# Editing a minibinder against a Nocardiopsis SnoaL-like protein

The target is a SnoaL-like domain-containing protein from Nocardiopsis, possibly shown here as a single domain. Its site is mostly helical, with hydrophobic side chains at one end and charged ones at the other. All structures and binding effects here are inferred by computation, not observed.

Target sequence: MGYPAERQRDLTVSALASTIGREHIRLSYEYLNRRDVEGYASLVDPVARFRGPGPRLARGPQAAAELLIGLLPETSTHTLHRIVIEDDQAAVSGTLTTADSTGHDFVDFFSISDHGLLLSWRRFLSA

Starting binder sequence: MDKEEKKRLRKERKGLLQYRRQLFSELIDAVKNGASDEEIEELIRRIKEVLKQIREIEEKLEQ

Backbone model:
Amino acid sequence: MGYPAERQRDLTVSALASTIGREHIRLSYEYLNRRDVEGYASLVDPVARFRGPGPRLARGPQAAAELLIGLLPETSTHTLHRIVIEDDQAAVSGTLTTADSTGHDFVDFFSISDHGLLLSWRRFLSA
Amino acid sequence: MDKEEKKRLRKERKGLLQYRRQLFSELIDAVKNGASDEEIEELIRRIKEVLKQIREIEEKLEQ
């Protein structure tokens, strides 16, 4: 598809999906902080694959939400520092603060579907 | 808030969560298919409304 108008629409659609993806990423941490499985799952693509620690792999919205919420220390809260998105890939840096006020820095990577839903997730957590 | 009111609000939110997802998907498809500015603006208006409705329910559930 080489015509200028079609190319401009493709670029606009890609930017729109990224913008929607950013909003879904922001909402996802609000739902994690509330331990809201249903809210989280509503942001996840039907064919999503979320990779947890070790051999854990969650497929689909319900399993992804349960995986992520199940990994959270009791009474912990995410604070986001930066969301960086390029095309269908995103990186999020932030701090996970536990009940004793200890902060653990994290970086999360997401991929985003053509409709702005979360397709994949992987967390890297400092000690 | 009593148990029956929470149940009702959660059921209402479930429908709104599905609608929010549908509206974002429709917006992307509308832009892809060359929809008019009026059609796109109407979808954006509906998205803003559903986001507000969900936020209001979630705030009540947190009380």
């Amino acid at each position: 598809m080489g015509y200028p108008a079609e190319r401009q629409r493709d670029l606009t659609v890609s930017a729109l999906a990224s913008t929607i993806g950013r909003e879904h990423i922001r909402l996802s941490y609000e739902y994690l902080n509330r331990r809201d499985v249903e809210g989280y799952a509503s942001l996840v693509d039907p064919v999503a694959r979320f990779r947890g620690p070790g051999p854990r792999l969650a497929r689909g919205p319900q399993a992804a939400a349960e995986l992520l919420i199940g990994l959270l220390p009791e009474t912990s809260t995410h604070t986001l520092h930066r969301i960086v998105i390029e095309d269908d890939q995103a990186a999020v840096s932030g701090t996970l603060t536990t009940a004793d006020s200890t902060g653990h820095d994290f970086v999360d990577f997401f991929s985003i579907s053509d409709h702005g839903l979360l397709l994949s997730w992987r967390r890297f957590l400092s000690a | 808030m009593d148990k029956e009111e929470k149940k009702r609000l959660r059921k209402e939110r479930k429908g709104l969560l599905q609608y929010r997802r549908q509206l974002f998907s429709e917006l992307i498809d509308a832009v892809k298919n060359g929809a008019s500015d009026e059609e796109i603006e109407e979808l954006i208006r509906r998205i803003k409304e559903v986001l507000k409705q969900i936020r209001e329910i979630e705030e009540k559930l947190e009380q």

The 63-residue binder lays its first helix across the site, from target Val13, Leu16 and Ile20 to Asp36 and Glu38. Its second helix reaches target Tyr31 and Arg34. Each candidate edits the working design, the best so far, and is compared with it.

## R13H

Problem: Is R13H expected to keep, gain or lose binding?

Solution: It is likely to lose binding. Binder Arg13, in the first helix, forms salt bridges with target Asp36 and Glu38. Shorter and mostly neutral, histidine only grazes Asp36. Binder Leu17 gains contact with target Gly39, apparently too little compensation. Arg13 stays.

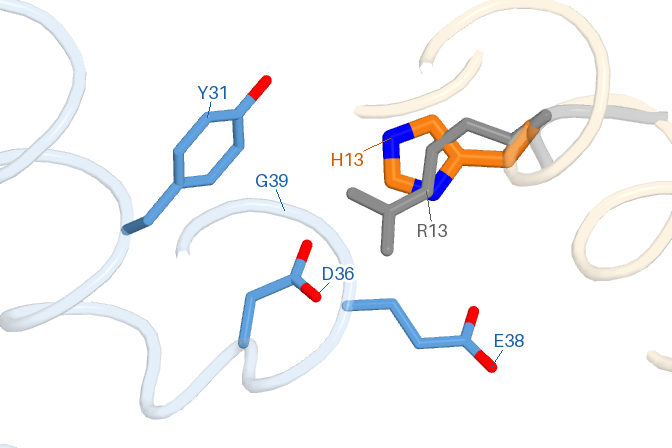
R13H near target Tyr31, Asp36, Glu38 and Gly39, with the old side chain gray, the new one orange and target residues blue. Here and below, any dashes link polar atoms that lie close in one sampled model; the text counts only contacts that most of the models share.

## K14I/R20H/K32E/E58Q

Problem: Does K14I/R20H/K32E/E58Q retain, exceed or fall short of the working design's binding?

Solution: It is predicted to fall far short, with no reliable placement. Originally, binder Lys14 and Lys32 rest against target Glu38 and Val13, binder Arg20 hydrogen-bonds to target Tyr31 and Ser42, and binder Glu58 pairs with target Arg34. No single edit can be blamed, and none is kept.

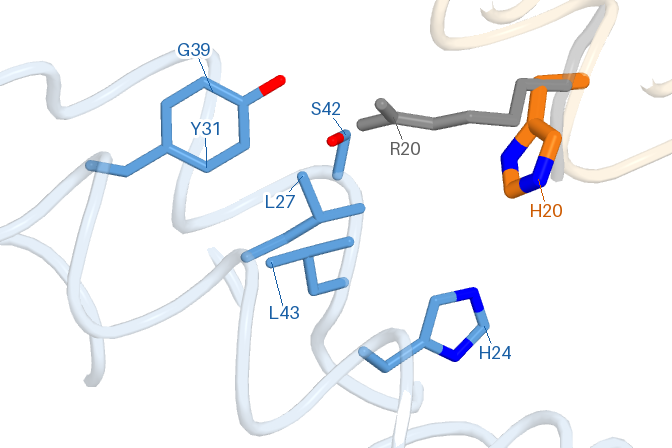
R20H, overlaid on the earlier pose, near target Tyr31 and Ser42.

## R20I/V31Y

Problem: Does R20I/V31Y damage binding?

Solution: It does; predicted binding suffers badly, and the pose becomes uncertain. Isoleucine cannot make binder Arg20's hydrogen bonds, while tyrosine may be too bulky where binder Val31 meets target Val13 and Leu16. Either could be responsible, and both are discarded.

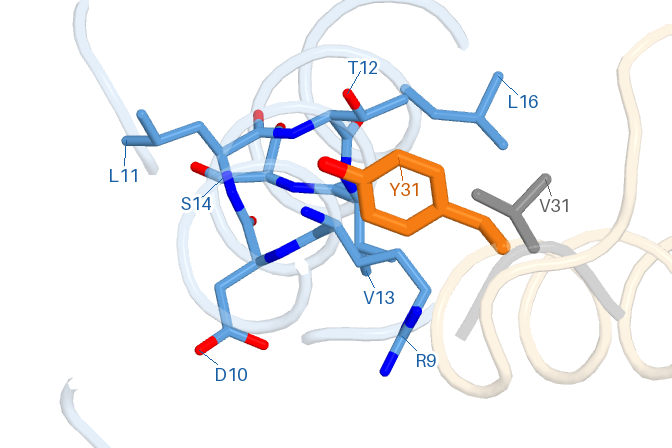
V31Y, overlaid on the earlier pose, near target Val13 and Leu16.

## R10M/K14Y/R20Y/L27E

Problem: How does R10M/K14Y/R20Y/L27E look for binding?

Solution: Very poor in the model, with no dependable pose, so it is dropped. Binder Arg10 only brushes target Glu38, but replacing it, Lys14 and Arg20 strips three positive charges from the first helix. Glutamate also replaces the leucine lying against hydrophobic target Leu16. These possible costs cannot be separated.

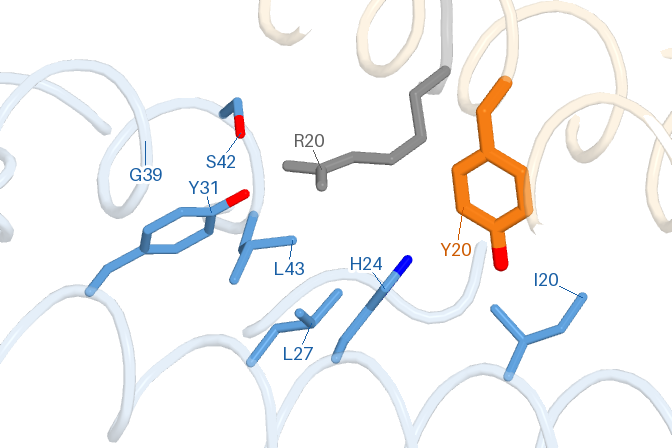
R20Y near target Tyr31, Ser42 and Leu43.

## R13E/K14H

Problem: Should we expect R13E/K14H to keep, gain or lose binding?

Solution: A large loss is likely, and no convincing arrangement emerges. Binder Arg13 and Lys14 offer positive charge to the target's Asp36/Glu38 patch. Glutamate probably turns attraction into repulsion, and histidine may compound the loss. Neither is kept.

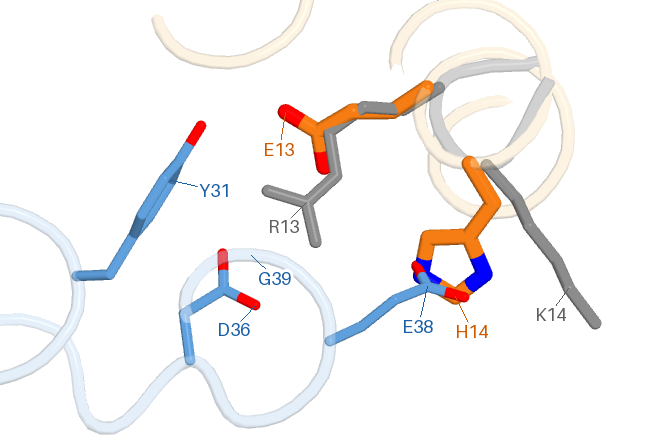
R13E/K14H, overlaid on the earlier pose, near target Asp36 and Glu38.

## R13N/R20Q/L27P/E58R

Problem: Does R13N/R20Q/L27P/E58R match, exceed or fall short of the working design?

Solution: Predicted binding falls far short, and the binder's position is unresolved. Two interacting arginines go, proline may distort the first helix beside target Leu16, and binder position 58 turns positive where it paired with target Arg34. Any could contribute, and the set is discarded.

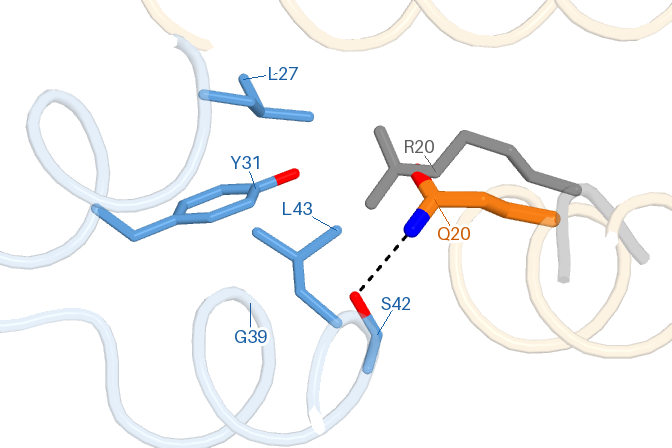
R20Q near target Tyr31 and Ser42.

## L17H

Problem: Does L17H harm binding?

Solution: It does, severely, in a prediction that yields no trustworthy pose. Binder Leu17 nestles against target Glu38 and Ser42. Although those neighbors are polar, leucine's nonpolar, branched shape seems to fit better than a polar ring. Leu17 stays.

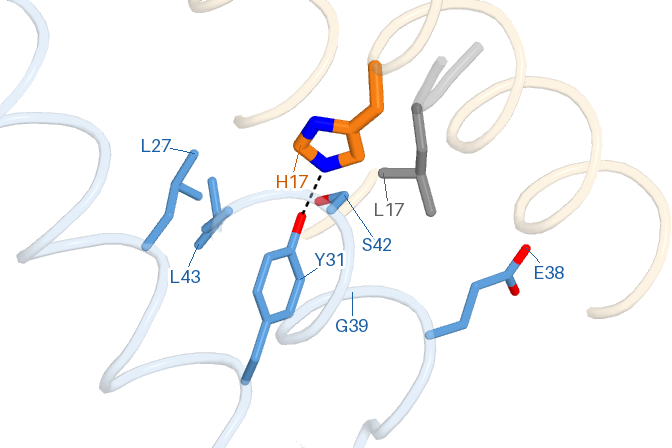
L17H near target Glu38, Gly39 and Ser42.

## S25M

Problem: How does S25M look for binding?

Solution: Unremarkable, with predicted binding about unchanged. Binder Ser25, in the first helix, touches and hydrogen-bonds to His115 in a target loop. Methionine keeps only the packing, suggesting that the bond is dispensable or that nonpolar contact compensates. The working design keeps serine.

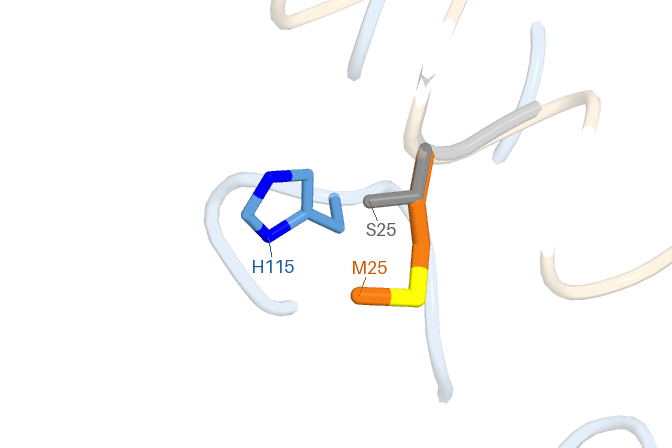
S25M beside target His115.

## E58W

Problem: Is E58W likely to keep, gain or lose binding?

Solution: It is likely to lose a great deal, and cannot be placed with confidence. Binder Glu58, in the second helix, packs against and hydrogen-bonds to target Tyr31 and forms a salt bridge with Arg34. Tryptophan removes a negative charge near target Asp36, but its bulk and the lost pairing probably matter more. Glu58 stays.

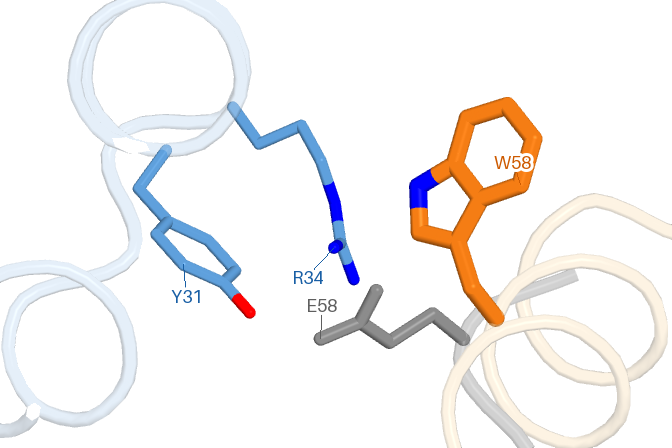
E58W near target Tyr31 and Arg34.

## K3E/Y19E

Problem: Does K3E/Y19E retain, exceed or fall short of the working design's binding?

Solution: It is predicted to exceed it. Neither first-helix position touches the target consistently, before or after, so contacts do not explain the gain. Both edits enter the working design.

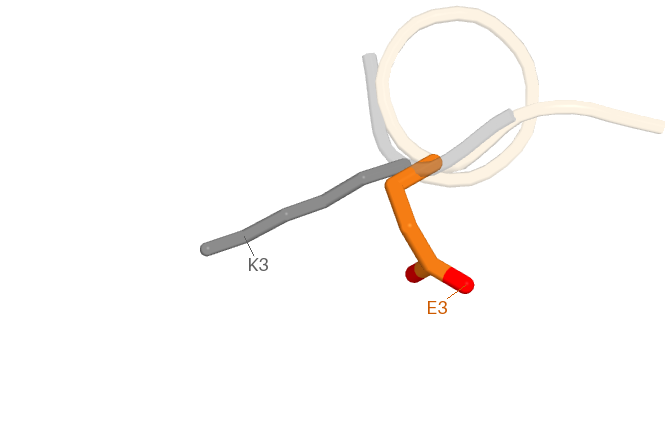
K3E, with no target residue close enough to draw.

## L17Y/K32M/E58D/E62D

Problem: Does L17Y/K32M/E58D/E62D damage binding?

Solution: It does; modelled binding suffers greatly. Binder Tyr17 adds contacts with target Tyr31 and Gly39 and a hydrogen bond to Asp36, while binder Met32 still meets target Val13. However, binder Asp58 loses target Tyr31, keeping its Arg34 salt bridge, and binder Asp62 gives up its own. Binder Val31 also leaves target Val13. The shorter acids may lack reach, though no edit is isolated. None is kept.

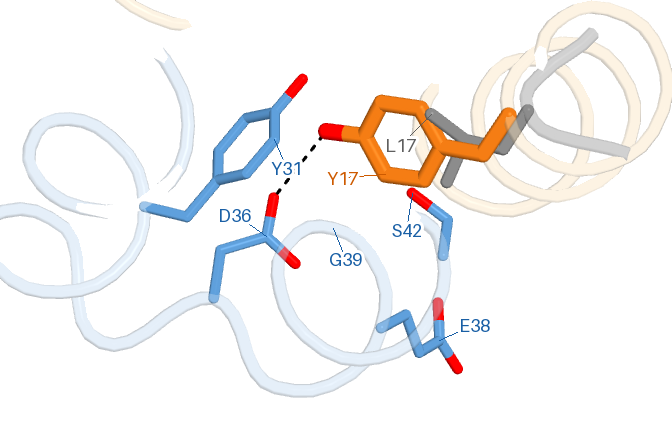
L17Y near target Tyr31, Asp36, Glu38, Gly39 and Ser42.

## I28R

Problem: How does I28R look for binding?

Solution: Very poor; predicted binding deteriorates sharply. Binder Ile28, in the first helix, sits among target Leu16, Ala17, Ile20 and His115. Arginine trades this packing for a hydrogen bond to target Asp114's backbone, and binder Asp29 loses its bond to His115. A charge seems ill suited to this largely hydrophobic patch, and Ile28 stays.

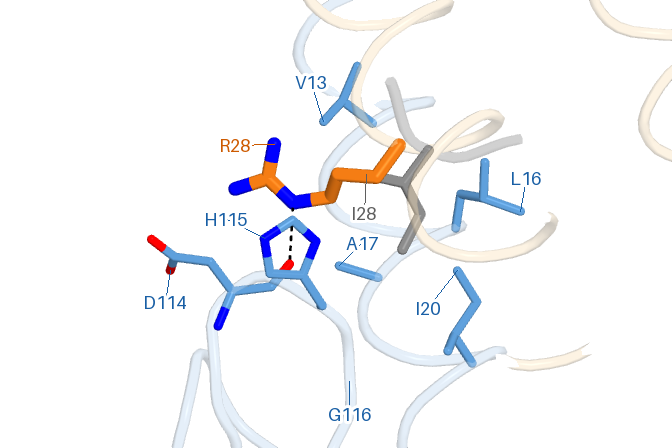
I28R near target Leu16, Ala17, Ile20, Asp114 and His115.

## I28Q/K32R

Problem: Is I28Q/K32R expected to keep, gain or lose binding?

Solution: A heavy loss is expected. Binder Gln28 keeps target Ile20 and His115 but loses Leu16 and Ala17. Binder Arg32 leaves target Val13 to touch Asp114 and bond to its backbone, and binder Asp29 again loses its His115 bond. Lost hydrophobic packing is a plausible cause, though either edit may contribute. Both are dropped.

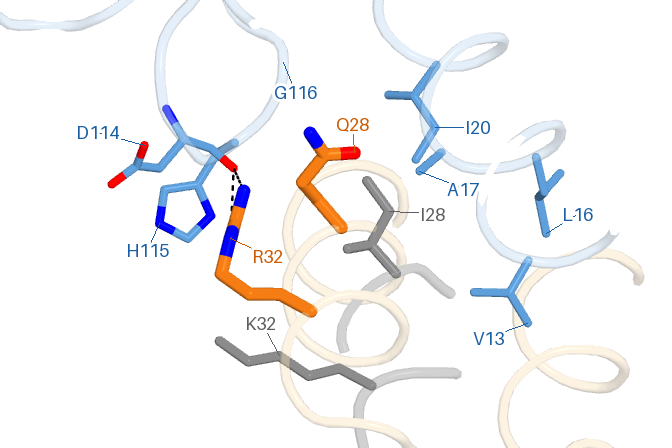
I28Q/K32R near target Val13, Leu16, Ile20, Asp114 and His115.

## F24Y

Problem: Does F24Y match, exceed or fall short of the working design?

Solution: Predicted binding far exceeds it. In the working design, binder Phe24 rests only against target Ile20. Tyrosine also reaches target His24, regaining a contact the starting design had. Its hydroxyl may suit this polar border of the hydrophobic patch, although no new hydrogen bond appears. F24Y is carried forward.

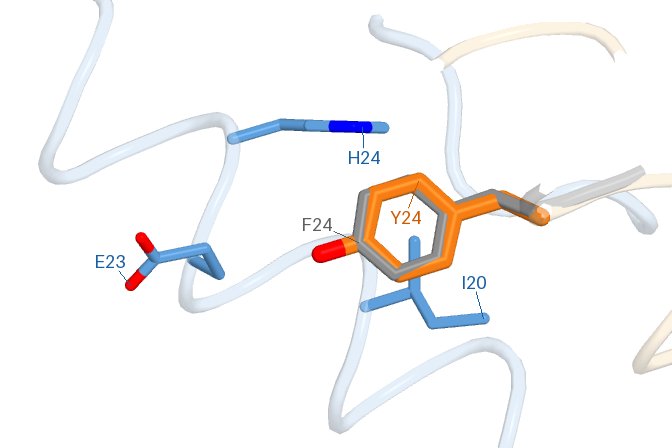
F24Y near target Ile20, Glu23 and His24.

## K14L/L17K/E58L/E62Q

Problem: Does K14L/L17K/E58L/E62Q harm binding?

Solution: It does; computed binding drops steeply, with no settled pose. The edits replace binder Lys14 and Leu17, both against target Glu38, and neutralize both glutamates facing target Arg34. Either region could account for the loss, and the working design stands.

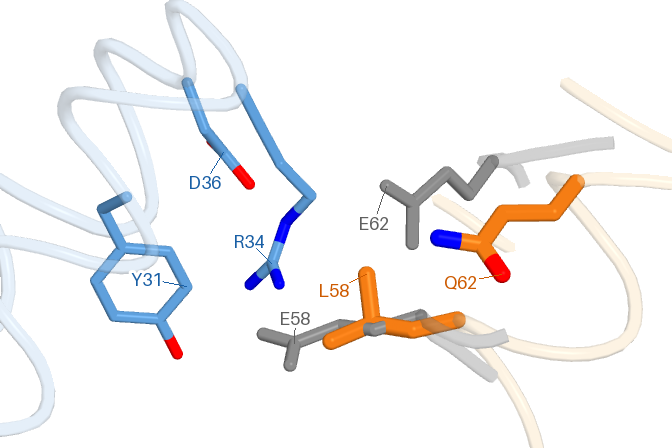
E58L/E62Q, overlaid on the earlier pose, near target Tyr31, Arg34 and Asp36.

## G15P/Q18E/L27Q/E39K

Problem: How does G15P/Q18E/L27Q/E39K look for binding?

Solution: Promising: predicted binding improves. Binder Gln27 lies against target Leu16 as leucine did. Binder positions 15 and 18, in the first helix, and 39, in the second, make no lasting target contact either way. The contacts leave the gain unexplained, and all four edits are kept together.

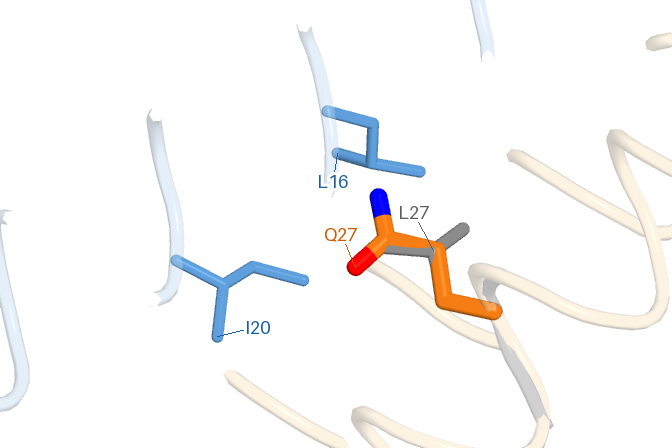
L27Q near target Leu16 and Ile20.

## The final design

The best design overall carries K3E/G15P/Q18E/Y19E/F24Y/L27Q/E39K. It is predicted to bind far better than the start, with a confidently modelled interface.

Final binder sequence: MDEEEKKRLRKERKPLLEERRQLYSEQIDAVKNGASDEKIEELIRRIKEVLKQIREIEEKLEQ

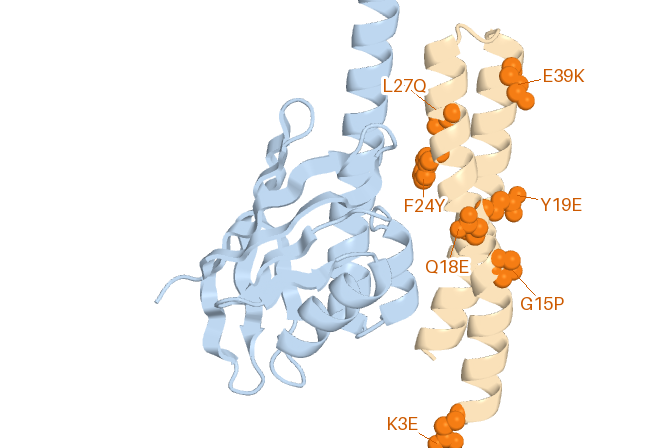
The final complex, with the target pale blue, the binder pale orange and side chains that differ from the start as orange spheres.

## What this target wants

At the hydrophobic end, the predictions favor nonpolar Ile28 on the binder against target Leu16, Ala17 and Ile20, with binder Val31 nearby. They prefer tyrosine to phenylalanine at binder position 24, touching target Ile20 and His24. Binder position 25 accepts serine or methionine, and position 27 accepts glutamine, at least alongside its companion edits.

Toward the charged end, they favor positive binder Arg13 at target Asp36 and Glu38, binder Leu17 against target Glu38 and Ser42, and a long acid, binder Glu58, linking target Tyr31 and Arg34. Binder Lys14, Arg20, Lys32 and Glu62 also look worth keeping, though they are only ever changed alongside other residues.

The predictions argue against removing the charges at binder positions 13 and 58, putting histidine at 17, or trading the hydrophobic packing at 28 for a hydrogen bond.